# Side-chain swaps in a minibinder against a mycobacterial TetR regulator

The target is a TetR family transcriptional regulator from Mycobacterium.

Target sequence: MSEDDQHQFIEHVASRMGVDARIEIRPALLVHTSLGTVKFVFDRWLSTDPPSSPIFHVQMDQVLRIALAGFR

Starting binder: SEKKLIKKLKKIIKKAKKKGISPLELFKLLEKVIDKYGLDDDTEMKIISTVIPEVVLDKMNDADDDDDDDDLDDLIDYLFYIIALFGVIKLI

Predicted complex (target, then binder):
């Protein structure tokens, strides 16, 4: 994936947090953590036979809440 | 009214992908549209996590064999950014 897109996401998250992304590590960590989490859930969901929207929602919501809980 | 919002968001995502709009610009557009509905963050996340898989499933049903695997992978990579950013912004 584009490094420019990830950089833009990190800067946007840092802006929402009110911090400088070049100094604070948390925006980059949040973006990398969330992207890895989303990829994990997508790969798992695509392996479901058949994949369905209700299954995706339940899995994604649960896993994202766990993965991001430490950042609250 | 959630069904109407979901249908609208699906159309926006499909058009944005075709036009090559960046994932961040698509996120900003989706957020603006969703904010008009005055929903809480949990409901917004539920809507996004419903819309995204429906767009993927629609693509799988519309695909031809000649270029579909690459197009689907591109769509899924594009959508990774959207749901990740909503997750960060809405769940944090």
């Amino acid at each position: 994936m584009s490094e420019d897109d990830q950089h833009q996401f990190i800067e946007h998250v840092a802006s929402r947090m009110g911090v400088d992304a070049r100094i604070e590590i948390r925006p980059a960590l949040l973006v990398h953590t969330s992207l890895g989490t989303v990829k994990f859930v997508f790969d798992r969901w695509l392996s479901t036979d058949p994949p369905s929207s209700p299954i995706f929602h339940v899995q994604m919501d649960q896993v994202l809440r766990i993965a991001l809980a430490g950042f609250r | 009214s959630e069904k109407k919002l979901i249908k609208k968001l699906k159309k926006i995502i499909k058009k944005a992908k075709k036009k090559g709009i960046s994932p961040l610009e698509l996120f900003k557009l989706l957020e603006k549209v969703i904010d008009k509905y005055g929903l809480d963050d949990d409901t917004e996340m539920k809507i996004i996590s419903t819309v995204i898989p429906e767009v993927v499933l629609d693509k799988m049903n519309d695909a031809d064999d000649d270029d579909d695997d690459d197009d689907l992978d591109d769509l899924i990579d594009y959508l990774f950014y959207i749901i990740a950013l909503f997750g960060v912004i809405k769940l944090i």

All structures here are computer models, and every effect on binding is predicted by scoring them, not measured.

## 1. Binder positions 81 and 83

With p.Tyr81Thr and p.Ile83Leu, predicted affinity decreases, so the starting design remains the incumbent. Tyr81, on binder helix 4, spans the target's Met1, Asp5, Gln6, Phe9 and Leu35, whereas threonine reaches only Met1. Leu83 keeps isoleucine's target partners, Val38, Phe56 and Met60, though either swap could be responsible.

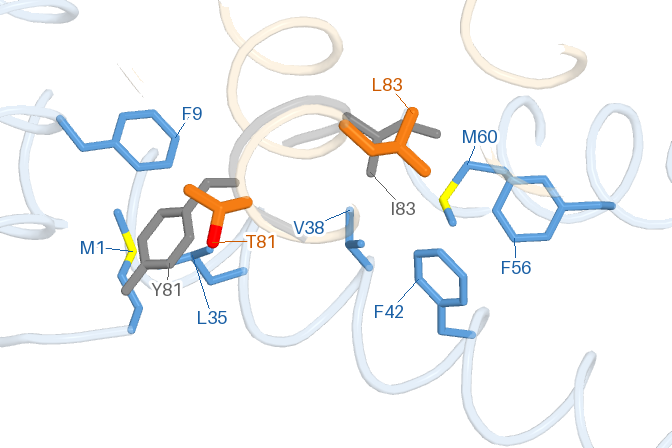
Swaps p.Tyr81Thr and p.Ile83Leu near target Phe9, Leu35 and Phe56, with old side chains gray, new ones orange and target residues blue. Here and below, any dashes link polar atoms that lie close in one sampled model; some don't hold up in repeat predictions, and the text doesn't count them.

## 2. Binder positions 27 and 28

The pair p.Phe27Ser and p.Lys28Asp is inferior by the score. On binder helix 2, Phe27 rests against target His12 and Lys28 grazes it. Neither replacement holds a steady contact, and uncovering the histidine ring may be part of the cost.

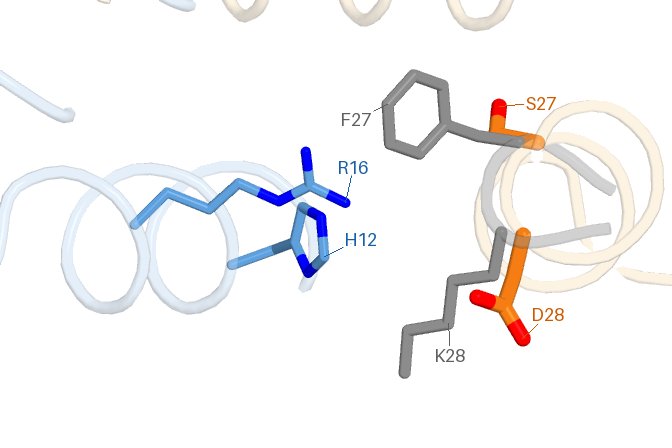
Swaps p.Phe27Ser and p.Lys28Asp beside target His12 and Arg16.

## 3. Binder positions 31 and 57

Combining p.Glu31Asn with p.Leu57Ala decreases predicted affinity. Neutral asparagine gives up the salt bridge to target Arg16. On binder helix 3, alanine is too short to reach target Trp45, Pro51 and Ser52 as leucine does. Either loss could matter.

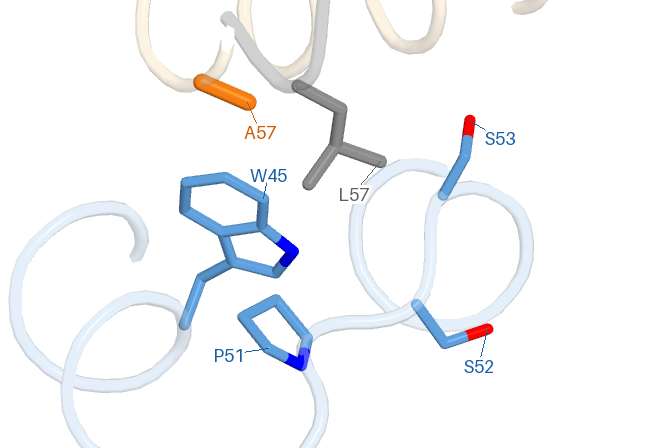
Swap p.Leu57Ala facing target Trp45, Pro51 and Ser52.

## 4. Binder positions 23, 24 and 81

After p.Pro23His, p.Leu24Ser and p.Tyr81Asp, predicted affinity decreases sharply. Binder His23 and Ser24 hydrogen-bond to target Asp5 and Gln8, and Asp81 touches only Met1. All three original residues lie against target Phe9 and none of their replacements does, suggesting that the hydrogen bonds poorly repay the lost nonpolar cover.

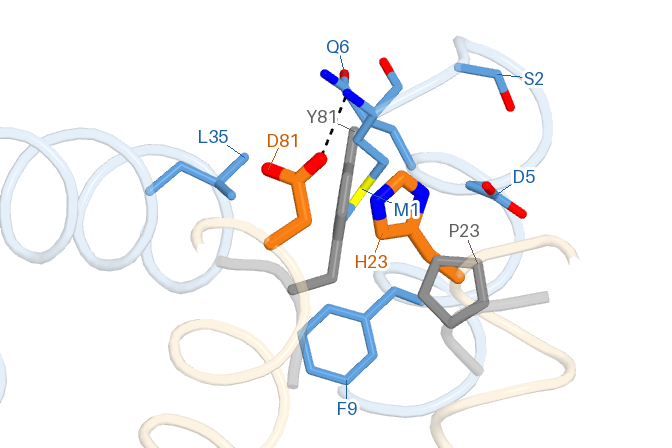
Swaps p.Tyr81Asp and p.Pro23His around target Met1, Asp5 and Phe9.

## 5. Binder positions 27, 42 and 84

A design bearing p.Phe27Leu, p.Asp42Glu and p.Ala84Arg is inferior by the score. Binder residue 27 shifts from target His12 to Phe9, while Glu42 preserves the salt bridge to target Arg65. Arg84 keeps alanine's contacts with target Ser34 and Leu35, reaches Val38, and hydrogen-bonds to Ser34 and the Val31 backbone. Even so, a bulky cation may sit poorly on this largely nonpolar surface.

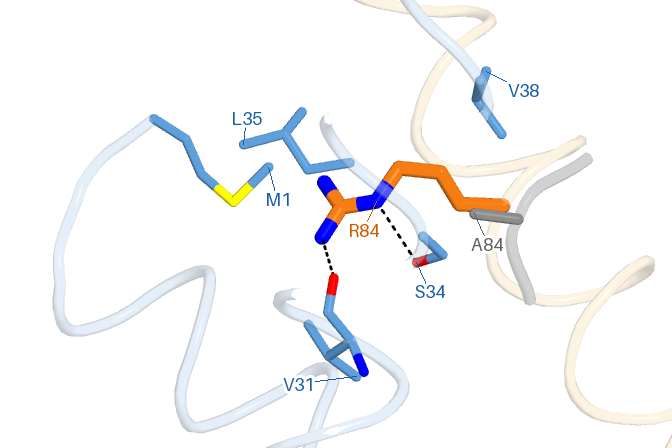
Swap p.Ala84Arg among target Val31, Ser34, Leu35 and Val38.

## 6. Binder positions 53, 57 and 77

Predicted affinity decreases with p.Pro53Ile, p.Leu57Ala and p.Asp77Leu. Binder Ile53 retains target Trp45 and Phe56 but loses Ser53, and Leu77 firms up a faint contact with target Met1. Ala57 again leaves the target's Trp45 patch, a plausible liability shared with step 3.

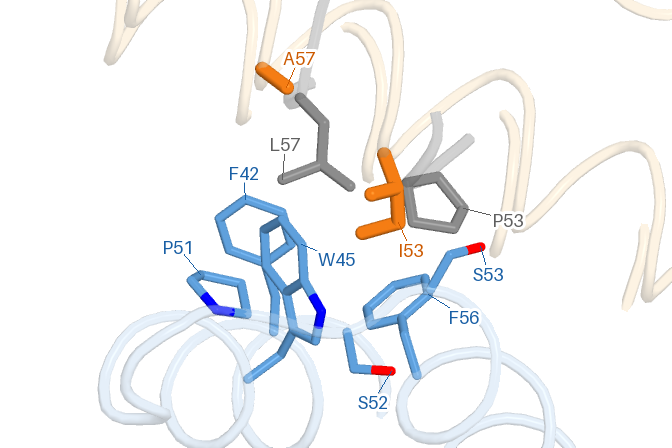
Swaps p.Pro53Ile and p.Leu57Ala near target Trp45, Pro51 and Phe56.

## 7. Binder positions 57 and 81

Together, p.Leu57Gln and p.Tyr81Val are inferior by the score. Glutamine still touches target Trp45 and hydrogen-bonds to Ser53 and the Pro51 backbone, while valine keeps only Met1 and Phe9 of tyrosine's target partners. The new bonds may not offset the cost of stripping water from an amide.

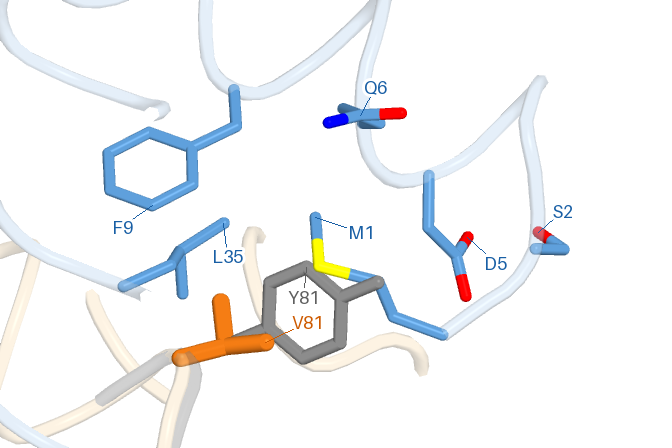
Swap p.Tyr81Val near target Met1, Phe9 and Leu35.

## 8. Binder positions 80, 81 and 85

With p.Phe80Ile, p.Tyr81Ser and p.Leu85Met, predicted affinity increases, and all three enter the incumbent. Ile80 preserves the contacts with target Val38, Lys39 and Phe42. Ser81 only brushes the target, and Met85 keeps target Phe9 while releasing His12. The binder's tail newly meets target Met17 and Arg72, but the contacts do not clearly explain the gain. Tyrosine is evidently dispensable in this combination, so its removal alone may not account for the earlier losses.

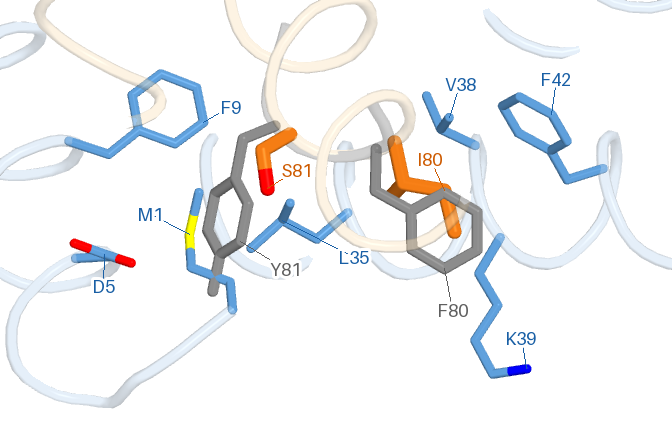
Swaps p.Phe80Ile and p.Tyr81Ser near target Phe9, Val38 and Phe42.

## 9. Binder positions 84 and 89

Introducing p.Ala84Pro and p.Ile89Val brings a large decrease in predicted affinity. Both residues keep their target partners, Ser34 and Leu35 for proline and Arg16 for valine, and proline adds Val38. The backbone is a likelier explanation: proline lacks an amide hydrogen and could strain binder helix 4.

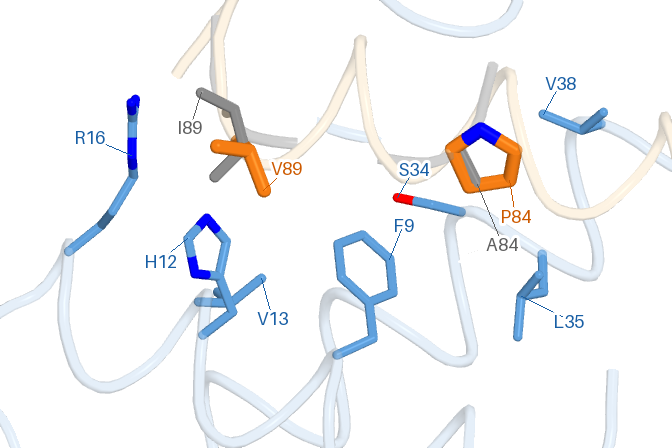
Swaps p.Ala84Pro and p.Ile89Val opposite target Ser34, Leu35 and Arg16.

## 10. Binder positions 52, 83 and 92

The trio p.Ile52Tyr, p.Ile83Val and p.Ile92Met is far inferior by the score. Tyrosine only skims target Phe42, which isoleucine contacts firmly. Val83 trades target Phe56 for Phe42, and the terminal Met92 leaves target Arg16 and Met17 for Leu30. A poorer fit against the aromatic rings is plausible, though no swap is isolated.

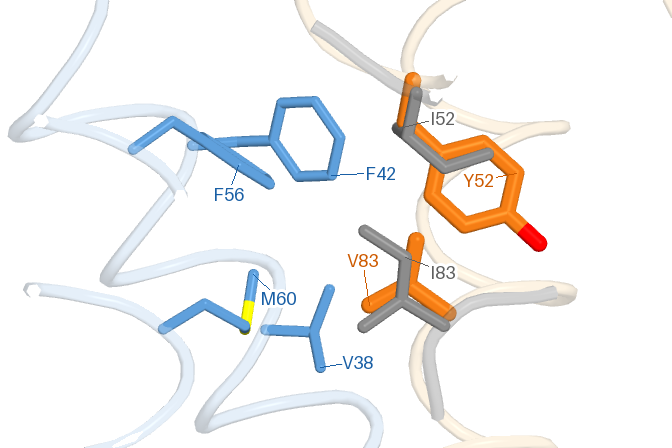
Swaps p.Ile83Val and p.Ile52Tyr by target Val38, Phe42, Phe56 and Met60.

## 11. Binder positions 53 and 79

For p.Pro53Gly with p.Leu79Gly, predicted affinity increases, and both are carried forward. Gly53 keeps only a light touch on target Trp45 and Phe56, as does Gly79 on Phe42. Their neighbors gain contacts: binder Leu57 with target Ser53, binder Met60 with target Leu46, and binder Ile83 with target Phe42. Removing bulk may let helices 3 and 4 settle against the target, despite glycine's usual cost to helix stability.

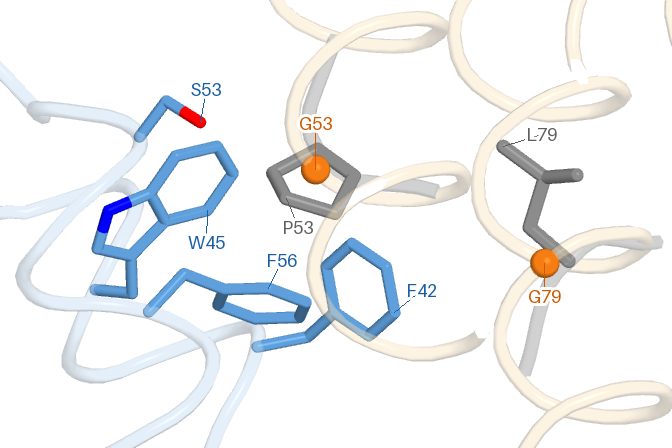
Swaps p.Pro53Gly and p.Leu79Gly near target Phe42, Trp45 and Phe56.

## 12. Binder positions 22, 60 and 68

Swaps p.Ser22Arg, p.Met60Arg and p.Asp68Glu leave predicted affinity essentially unchanged, and the incumbent stays. Binder Arg22 turns a glancing contact with target Asp5 into a salt bridge, Arg60 moves from target Leu46 to Pro51, and loop residue 68 still has no steady partner. Gains and losses may cancel.

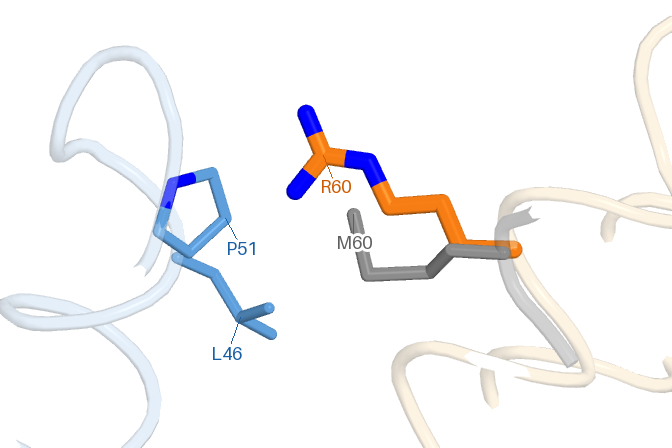
Swap p.Met60Arg beside target Leu46 and Pro51.

## 13. Binder positions 56 and 85

Predicted affinity decreases under p.Val56Thr and p.Met85Val. The target partners persist, Phe42 and Trp45 for residue 56 and Phe9 for residue 85. Threonine, however, brings a hydroxyl to an aromatic patch, and binder Glu31 loses its salt bridge to target Arg16. Either could contribute.

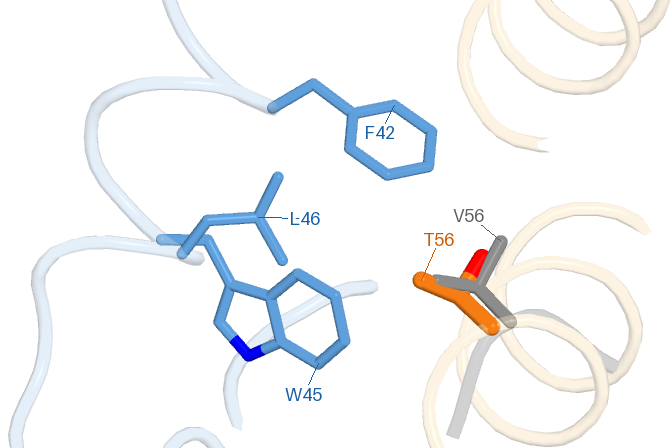
Swap p.Val56Thr against target Phe42 and Trp45.

## 14. Binder positions 89 and 91

With p.Ile89Phe and p.Leu91Ile, the design is about level with the incumbent by the score and is not adopted. Phe89 extends from target Arg16 to His12 and Val13, and Ile91 adds target Phe71 to Leu68 and Arg72. This end of helix 4 seems to tolerate other hydrophobic shapes without rewarding the extra contact.

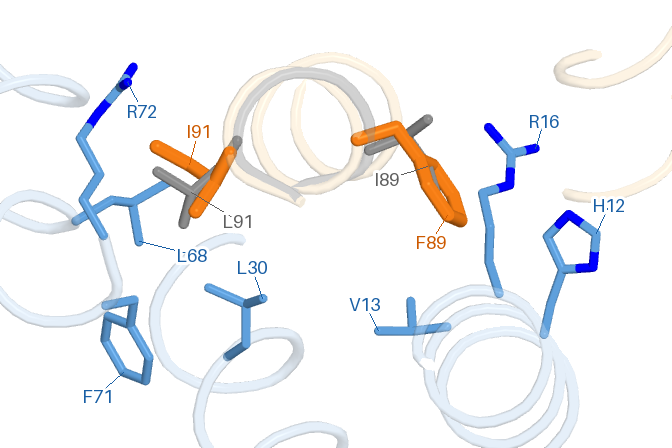
Swaps p.Ile89Phe and p.Leu91Ile near target His12, Arg16, Leu68 and Phe71.

## 15. Binder positions 57 and 76

Pairing p.Leu57Gln with p.Ile76Leu decreases predicted affinity. Leu76 keeps target Phe42 and Leu46, but Gln57 merely grazes target Ser52, where leucine covers Trp45 and the Pro51 to Ser53 stretch. Every design lacking binder Leu57 has fared worse, which implicates it, although other swaps always came along.

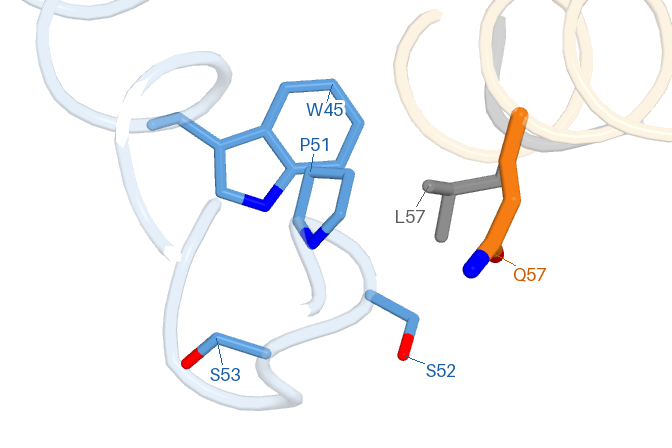
Swap p.Leu57Gln by target Trp45, Pro51, Ser52 and Ser53.

## 16. Binder positions 46, 54 and 88

The set p.Lys46Gln, p.Glu54Asp and p.Val88Ile is inferior by the score. Gln46 stays against target His57, and Asp54 gains a hydrogen bond to target Ser53. Ile88 keeps target Val13 and Leu30 but exchanges Phe9 for Val31 and Ser34. These contacts offer no clear explanation.

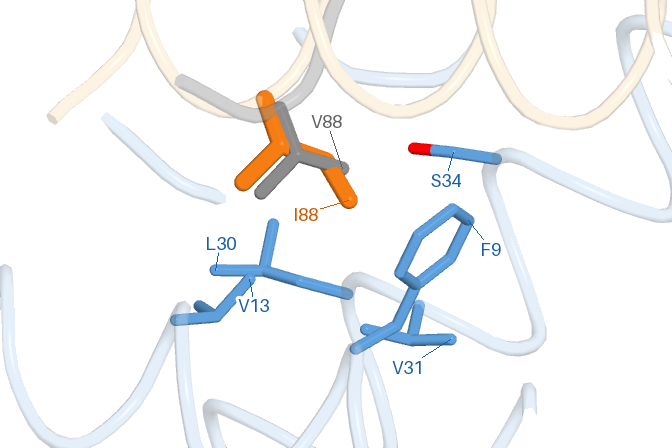
Swap p.Val88Ile among target Phe9, Val13, Leu30 and Ser34.

## What this target wants

The best design is the incumbent from step 11, carrying p.Pro53Gly, p.Leu79Gly, p.Phe80Ile, p.Tyr81Ser and p.Leu85Met. Its predicted affinity is far above that of the start, and its interface is modelled with confidence.

Final binder: SEKKLIKKLKKIIKKAKKKGISPLELFKLLEKVIDKYGLDDDTEMKIISTVIGEVVLDKMNDADDDDDDDDLDDLIDYGISIIAMFGVIKLI

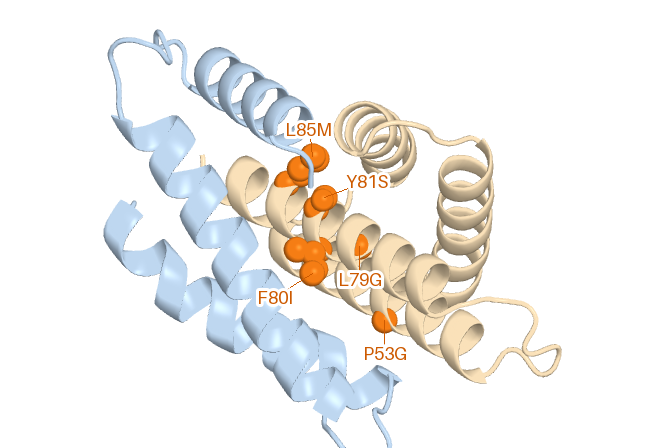
The final complex, with the target pale blue, the binder pale orange and side chains differing from the start as orange spheres.

The predictions favor a mostly aliphatic face on binder helices 3 and 4. Binder Ile52, Val56, Leu57, Ile76, Ile80 and Ile83 cover the target's Val38, Phe42, Trp45, Leu46 and Phe56, while binder Met85 and Val88 meet target Phe9. Binder Glu31 and Asp42 supply salt bridges to target Arg16 and Arg65.

Small residues are favored in places: alanine at binder position 84, glycines at 53 and 79 as a pair, and serine at 81 alongside Ile80 and Met85. Positions 89 and 91 appear to accept varied hydrophobic side chains.

With the caveat that swaps always came in groups, the predictions argue against shortening Leu57 or making it polar, placing proline or arginine at 84, and trading nonpolar cover of target Phe9 for hydrogen bonds. Extra contacts alone do not reliably raise predicted affinity.